The target is calpastatin from Prevotellaceae.

Target sequence: MSKLDCLFGEDDGYIESIVNNRCSNLKRFLNAHEGAGRGVNEGDVVSSYEQALKEVKAGGKVTHWIWYIFPQMAGIKGTHSRPALFYGINGRLEAFQYINHPTLRKHLVEICEAVLDNKYSIYEIFGDDVIKVRSCILLFASVSGIPVFKQIKSKYRW

Starting nanobody (VHH) binder, numbered sequentially along the chain: EVQLVESGGGVVQPGGSLRLSCAASGFTFSESNMYWYRQAAGIERELIAAIGYRGPTYYVDSVKGRFTISRDNSENTMYLQMNSLRAEDTGLYYCATNLGGRSDSEYDYWGQGTLVTVSS

All structures and binding changes described here are computed predictions, not measurements.

The first mutant is N33E+Y35K+S103G. In the binder's CDR1, Asn33 hydrogen-bonds to the backbone of target Lys61, while Tyr35 bonds to the backbone of target Val62 and rests against His64. Ser103 in CDR3 only grazes target Asp129 and Lys132. Versus the starting design, this mutant is predicted to bind far worse. It finds no reliable placement on the target. Disturbing both CDR1 backbone bonds is a plausible cause, but no single swap can be blamed, and the starting design remains the current lead.

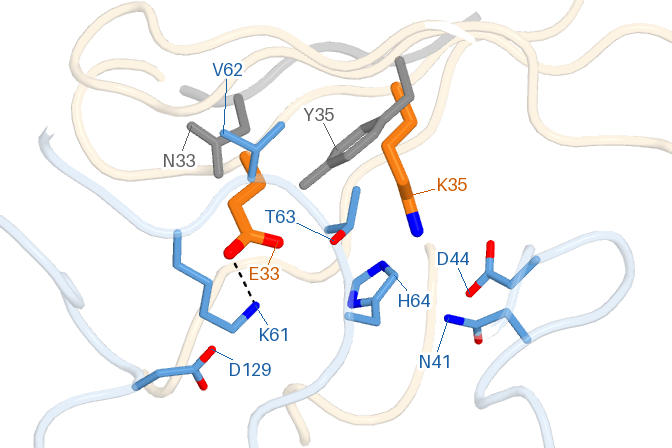
N33E and Y35K near target Lys61, Val62 and His64, with old side chains gray, new ones orange and target residues blue. These views use one predicted model apiece and draw its polar contacts as dashes; some don't hold up in repeat predictions, and the text doesn't count them.

P56L changes a CDR2 proline that lies against target Ala58. Predicted binding to the target after this swap: improved. Leu56 keeps that contact and also reaches target Glu55 and Val62, while binder Asp104 picks up contacts with target Ile66. The longer nonpolar side chain probably covers surface that the compact proline ring leaves open. This mutant becomes the current lead.

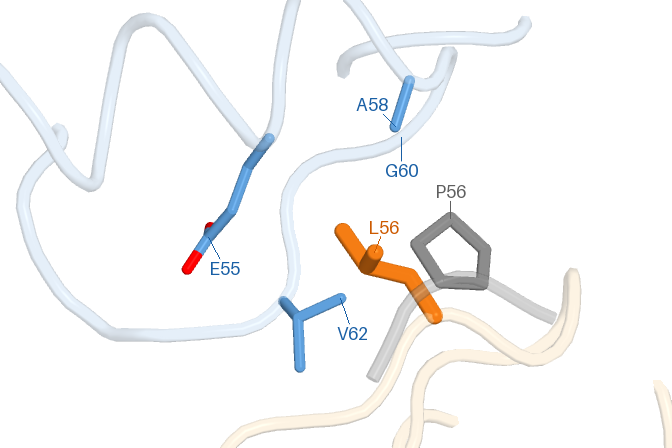
P56L beside target Glu55, Ala58, Gly60 and Val62.

Y35H puts a smaller ring in place of the CDR1 tyrosine that bonds to the backbone of target Val62 and leans on His64. Bearing this swap, the binder is expected to bind much less strongly than the current lead. His35 nevertheless makes both of the same contacts, so the contacts do not explain the drop. Tyr35 stays.

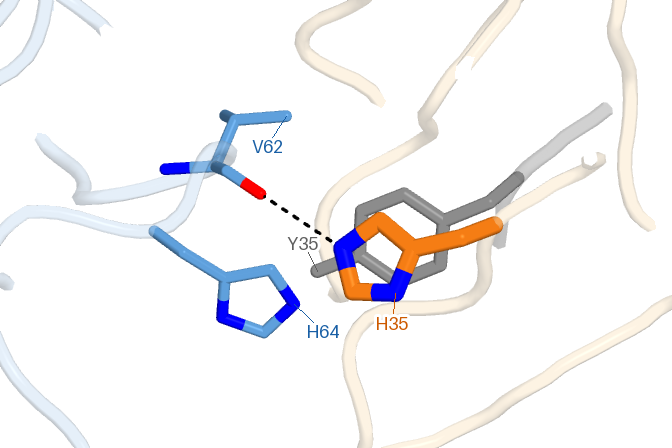
Y35H with target Val62 and His64.

I51V+G52T+Y58Q reworks CDR2, where Ile51 and Gly52 skim target Val62 and Tyr58 lies across target Gln51 and Thr63. One would expect this mutant, compared with the current lead, to bind more weakly. Val51 makes no lasting contact, Thr52 meets target Val62, and Gln58 hydrogen-bonds to target Gln51 while touching Glu55, Val62 and Thr63. However, binder Asn33, Tyr35 and Tyr53 all lose their bonds to the target backbone. The local gains may come at the expense of the neighbors' fit, and the swaps are dropped.

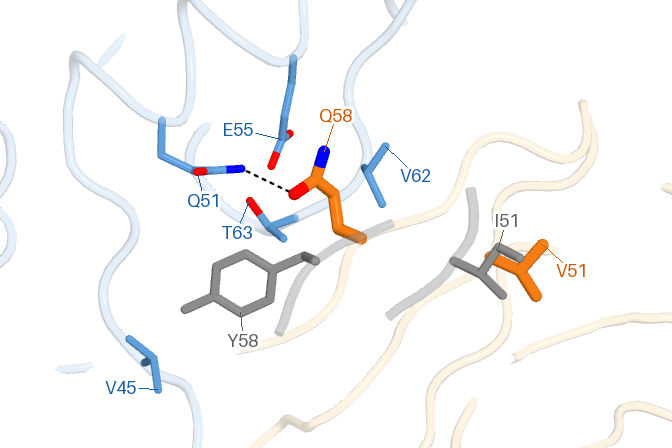
Y58Q and I51V among target Gln51, Glu55, Val62 and Thr63.

D104R reverses a charge in CDR3. Asp104 forms a salt bridge with target Lys61, hydrogen-bonds to His64 and the backbone of Trp65 and Ile66, and presses against Trp67, but also sits near the target's like-charged Asp129. In the D104R mutant, the modelled bond with the target is about as strong as in the current lead. Arg104 merely brushes target His64 and Trp67. The aspartate's network seems to bring little net benefit, perhaps because repulsion and the cost of shedding water offset it. The lead keeps Asp104.

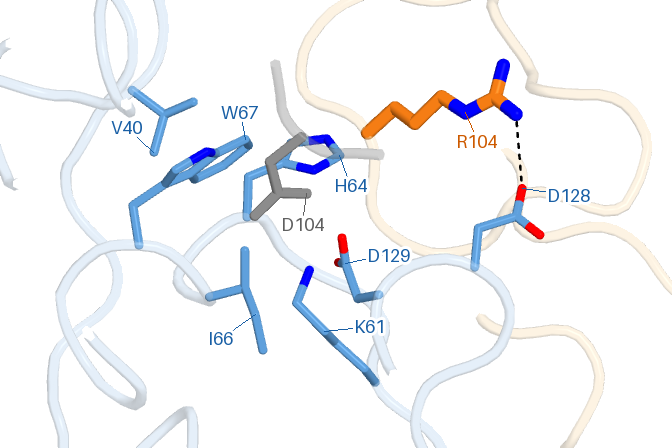
D104R near target Lys61, His64, Trp67 and Asp129.

Y58S+D104W+D108Y replaces the binder's Tyr58, which covers target Gln51 and Thr63, and Asp104, with its network around target Lys61 and His64. It also changes Asp108, a CDR3 residue with no stable contact. This form of the binder is predicted to grip the target less tightly than the current lead. Trp104 settles against target Val40, His64 and Trp67, and Tyr108 hydrogen-bonds to that same histidine, but Ser58 hardly reaches the tyrosine's former partners. Losing the ring at 58 may outweigh the CDR3 gains, though the effects cannot be separated here.

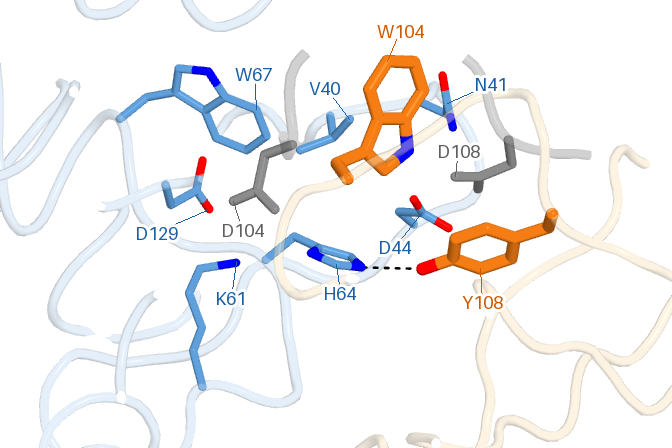
D104W and D108Y near target Val40, His64 and Trp67.

N33Y+I51L+D104H alters all three binder loops. Asn33 bonds to the backbone of target Lys61, Ile51 lightly touches target Val62, and Asp104 pairs with the charge of target Lys61. Versus the current lead, the mutant is computed to bind far worse. No dependable bound arrangement emerges. Since position 104 tolerates even arginine, a bulky ring at 33, close to the target backbone, is a reasonable but unproven suspect.

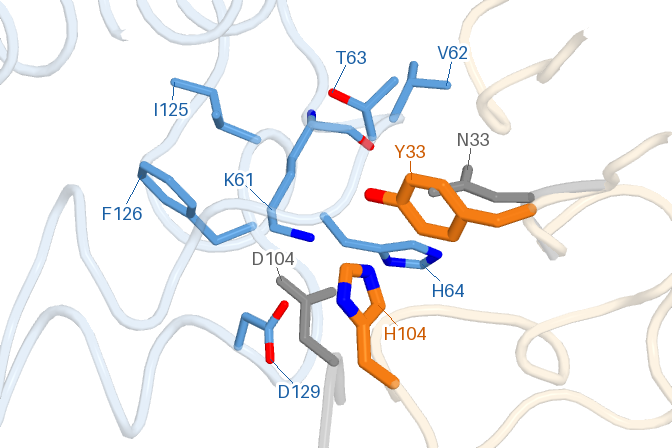
D104H and N33Y, laid onto the earlier design's pose, near target Lys61, Val62, His64 and Asp129.

R54D changes the CDR2 arginine that hydrogen-bonds to the backbone of target Gly59 and lies along Tyr120. Predicted binding after this swap: sharply reduced from the current lead. The binder no longer has a well-defined position on the target. Aspartate is short and cannot donate the hydrogen bond, and its negative charge is probably unwelcome near target Glu124.

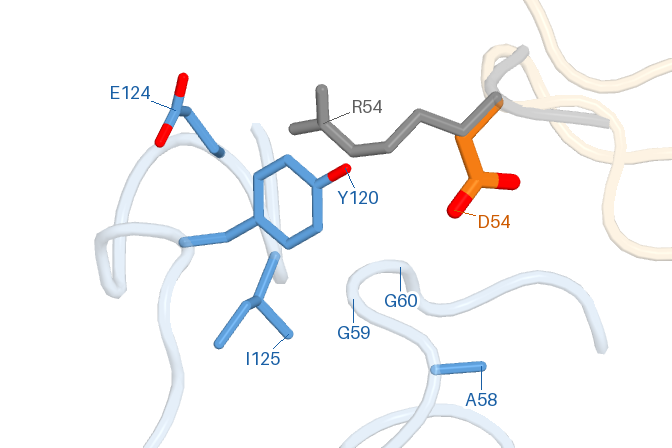
R54D, laid onto the earlier design's pose, with target Gly59, Tyr120 and Glu124.

R54K replaces the same arginine, the partner of target Gly59 and Tyr120, with another positive residue. Bearing this swap, the binder is modelled to bind less strongly than the current lead. Lys54 touches both target residues but lacks the backbone hydrogen bond. The milder loss than with aspartate suggests that length and charge supply part of what is needed, and arginine's flat, hydrogen-bonding guanidinium group the rest. Arg54 stays.

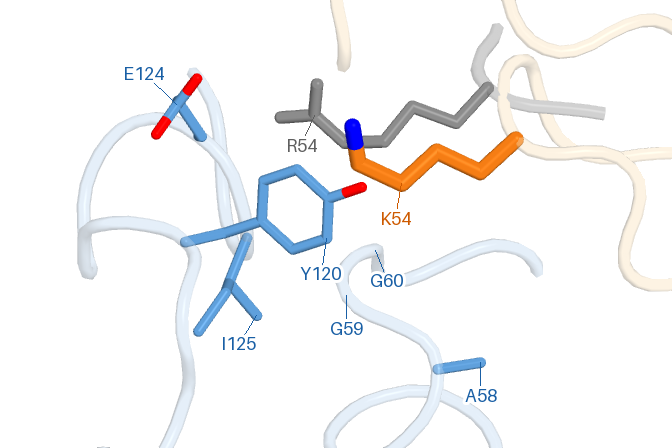
R54K with target Gly59, Tyr120 and Glu124.

D104T puts a small neutral residue in place of the CDR3 aspartate that engages target Lys61 and the stretch from His64 to Trp67. One would expect this mutant to bind about as tightly as the current lead. Thr104 makes only glancing contact with target His64, Trp67, Asp129 and Lys132, and binder Leu56 slips off target Ala58. As with arginine, the aspartate's contacts appear dispensable: a well-connected residue need not be an important one. The swap is not kept.

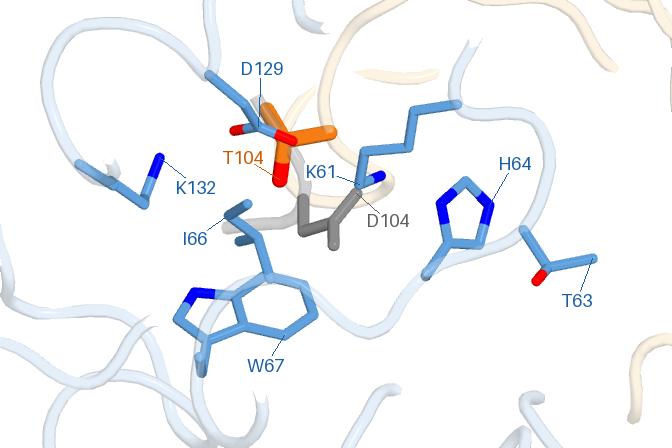
D104T near target His64, Trp67, Asp129 and Lys132.

G101E adds an acidic side chain at a CDR3 glycine that has no consistent target contact. In this mutant, the predicted bond with the target is weaker than in the current lead. Glu101 just reaches target Asp128, and binder Asp104 loses its links to target Lys61 and His64. Bringing one carboxylate toward another probably unsettles the loop against this acidic patch.

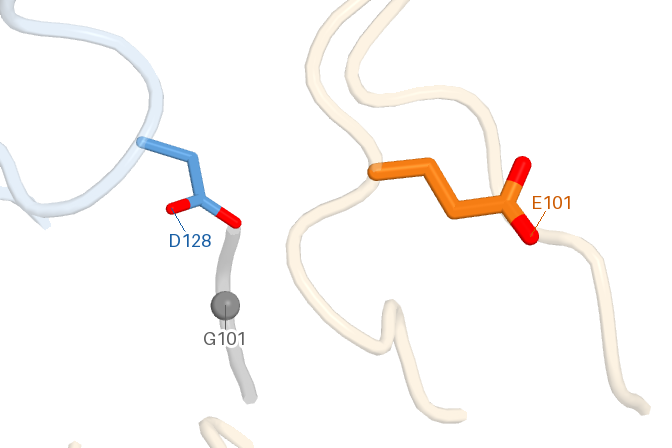
G101E beside target Asp128, with the old binder laid onto the new pose.

Y53A trims the CDR2 tyrosine that hydrogen-bonds to the backbone of target Glu124. The Y53A form is computed to grip the target about as tightly as the current lead. Ala53 holds no regular contact, and binder Asp104 gives up some of its contacts with target His64, Trp65 and Ile66. The tyrosine's ring and bond apparently contribute little, but with no gain the lead is unchanged.

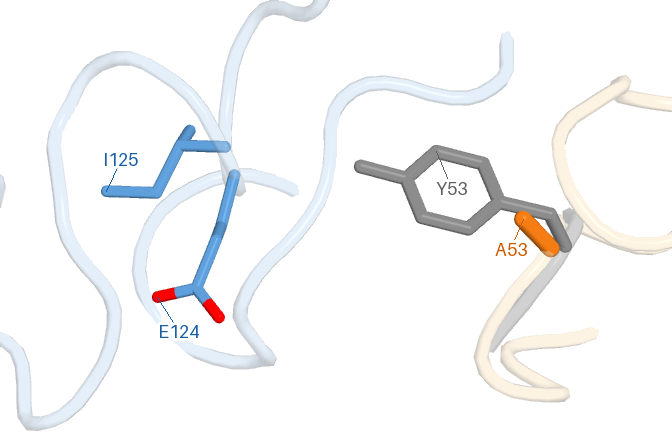
Y53A with target Glu124 and Ile125.

Y35F+L56V+Y58R changes the binder residues clustered around target Val62. Tyr35 bonds to its backbone, Leu56 covers it along with target Glu55 and Ala58, and Tyr58 rests on target Gln51 and Thr63. Versus the current lead, the mutant is predicted to bind far worse. Its placement is too uncertain to assign contacts. Phenylalanine lacks a hydrogen-bond donor, valine has less reach than leucine, and arginine trades a ring for a charge, so any or all could contribute.

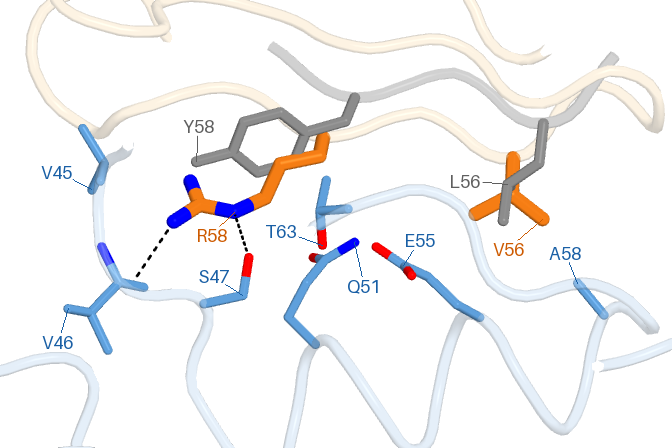
Y58R and L56V near target Val45, Gln51, Glu55, Ala58 and Thr63.

L56F+D104S+D108P replaces the binder's leucine on target Glu55, Ala58 and Val62, its aspartate paired with target Lys61, and its unengaged Asp108. Modelled binding after these swaps: reduced from the current lead. Phe56 now lies on target Ala58, Gly59 and Gly60, Ser104 scarcely meets the target, and Pro108 stays unengaged. Binder Glu106 gains a hydrogen bond to target Ser81. The ring may fit the leucine's niche poorly, or proline may constrain CDR3, and none of the swaps is kept.

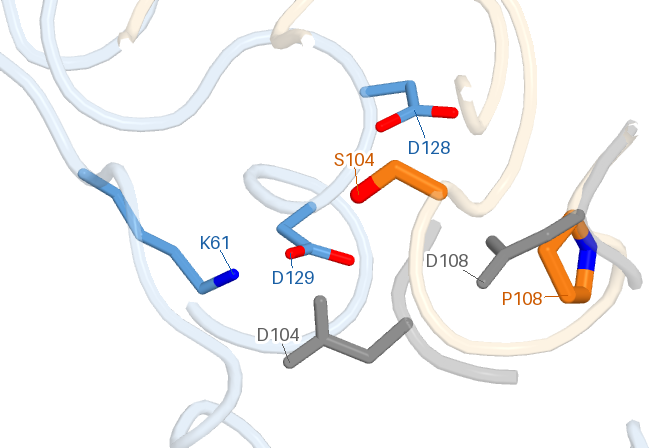
D104S and D108P with target Lys61, Asp128 and Asp129, the old binder laid onto the new pose.

G101H returns to the CDR3 glycine that lacks a steady partner on the target. Bearing this swap, the binder is predicted to bind more strongly than the current lead. His101 hydrogen-bonds to target Asp128, both through its side chain and backbone to backbone, and binder Tyr58 gains contact with target Val45. Unlike glutamate, histidine can donate a hydrogen bond and brings no negative charge, which likely suits this acidic patch. The current lead now carries P56L+G101H.

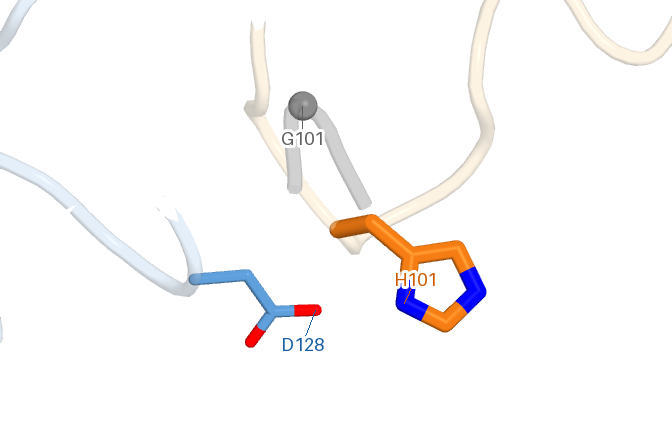
G101H beside target Asp128.

N33V+Y35R+Y53I replaces binder residues that each hydrogen-bond to the target backbone: Asn33 at Lys61, Tyr35 at Val62 and Tyr53 at Glu124. One would expect this mutant, compared with the current lead, to bind far more tightly. Val33 nestles against target Val62, Arg35 preserves the tyrosine's backbone bond and its contact with target His64, and Ile53 has no lasting partner.

The whole binder also shifts. Its framework residues Glu44 and Leu47 meet target Glu42 and Val45, while His101 loses its bonds to target Asp128 and Arg54 loses a salt bridge to target Glu124. A nonpolar residue at 33 beside a long, flexible donor at 35 may allow better seating, but the credit belongs to the set. All three swaps join the current lead.

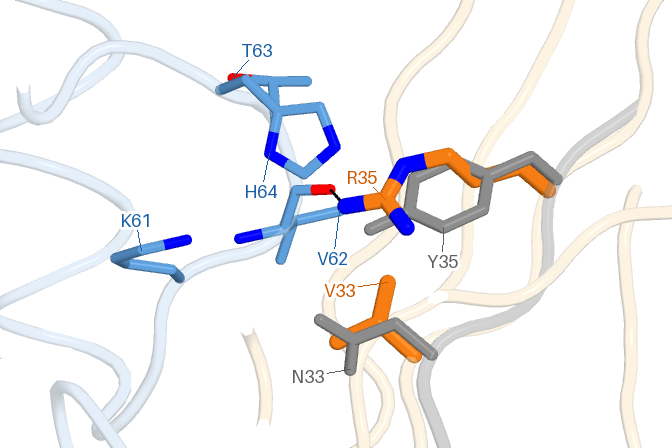
Y35R and N33V with target Lys61, Val62, Thr63 and His64.

I51V shortens a CDR2 isoleucine that only grazes target Val62. In this mutant, the computed bond with the target is about as strong as in the current lead. Val51 grazes the same residue, so the missing carbon probably does little at the interface. The lead retains Ile51.

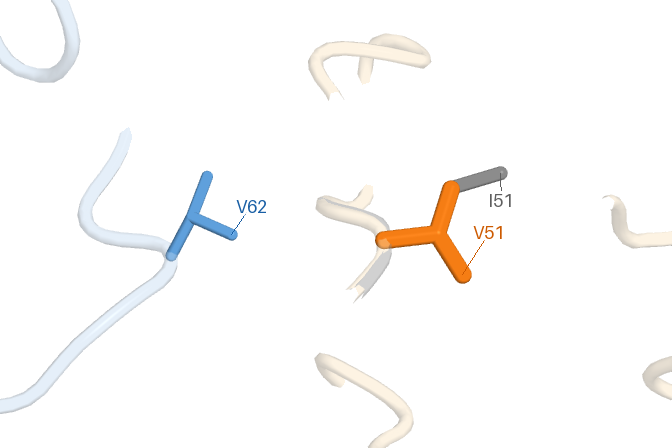
I51V beside target Val62.

Y58A removes the CDR2 ring that now spans target Val45, Gln51 and Thr63. This form of the binder is predicted to grip the target far less tightly than the current lead. Ala58 makes only faint contact, and the binder moves. Its Arg54 no longer rests on target Gly59, and its Gly100 and His101 lose backbone bonds to target Asp128 and Lys61. New contacts from binder Val60 and Asp104 do not compensate, suggesting that the ring helps position the whole interface. Tyr58 stays.

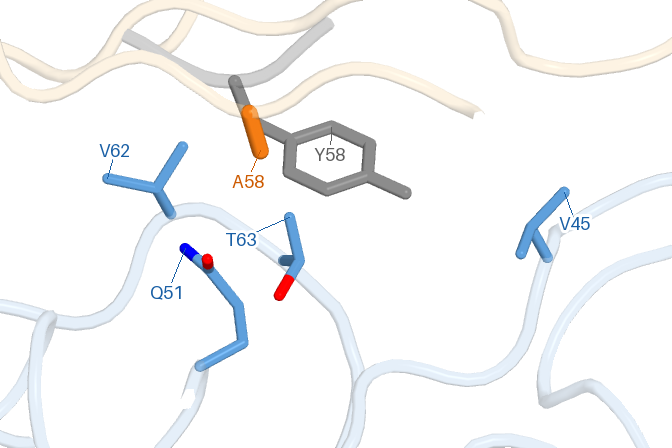
Y58A with target Val45, Gln51, Val62 and Thr63.

The best design overall carries N33V+Y35R+Y53I+P56L+G101H. It is predicted to bind far better than the starting design, with a confidently modelled interface.

Final sequence: EVQLVESGGGVVQPGGSLRLSCAASGFTFSESVMRWYRQAAGIERELIAAIGIRGLTYYVDSVKGRFTISRDNSENTMYLQMNSLRAEDTGLYYCATNLGHRSDSEYDYWGQGTLVTVSS

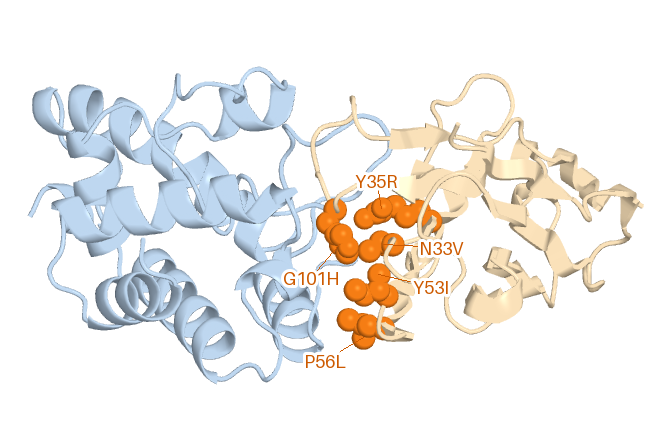
The final complex, with the target pale blue, the binder pale orange and side chains that differ from the start as orange spheres.

The predictions favor a binder anchored through CDR2. Position 54 does best as arginine, bonding to the backbone of target Gly59 and lying on Tyr120. Position 56 benefits from leucine's nonpolar reach toward target Glu55, Ala58 and Val62, and position 58 from tyrosine's broad ring over target Val45, Gln51 and Thr63. Single swaps support each of these choices. In CDR1, the favored pair is a small nonpolar Val33 against target Val62 and a long donor, Arg35, at that residue's backbone, although their benefit is seen only together with Y53I.

In CDR3, the predictions favor histidine at 101, near the target's acidic Asp128 and Asp129. In the final pose, binder Gly100 bonds to the backbone of target Asp128, the His101 backbone bonds to target Lys61, Arg102 pairs with target Asp129, and Ser103 hydrogen-bonds to target Lys61, His64 and Asp129. Of these binder positions, only 101 is tested alone. Positions 51, 53 and 104 tolerate the single swaps tried and appear to carry little of the load.

The changes to avoid are acidic side chains at binder positions 54 and 101, lysine as a stand-in for Arg54, histidine at 35, and a small residue at 58. Extra contacts elsewhere do not rescue predicted binding in the mutants that give up a CDR2 anchor.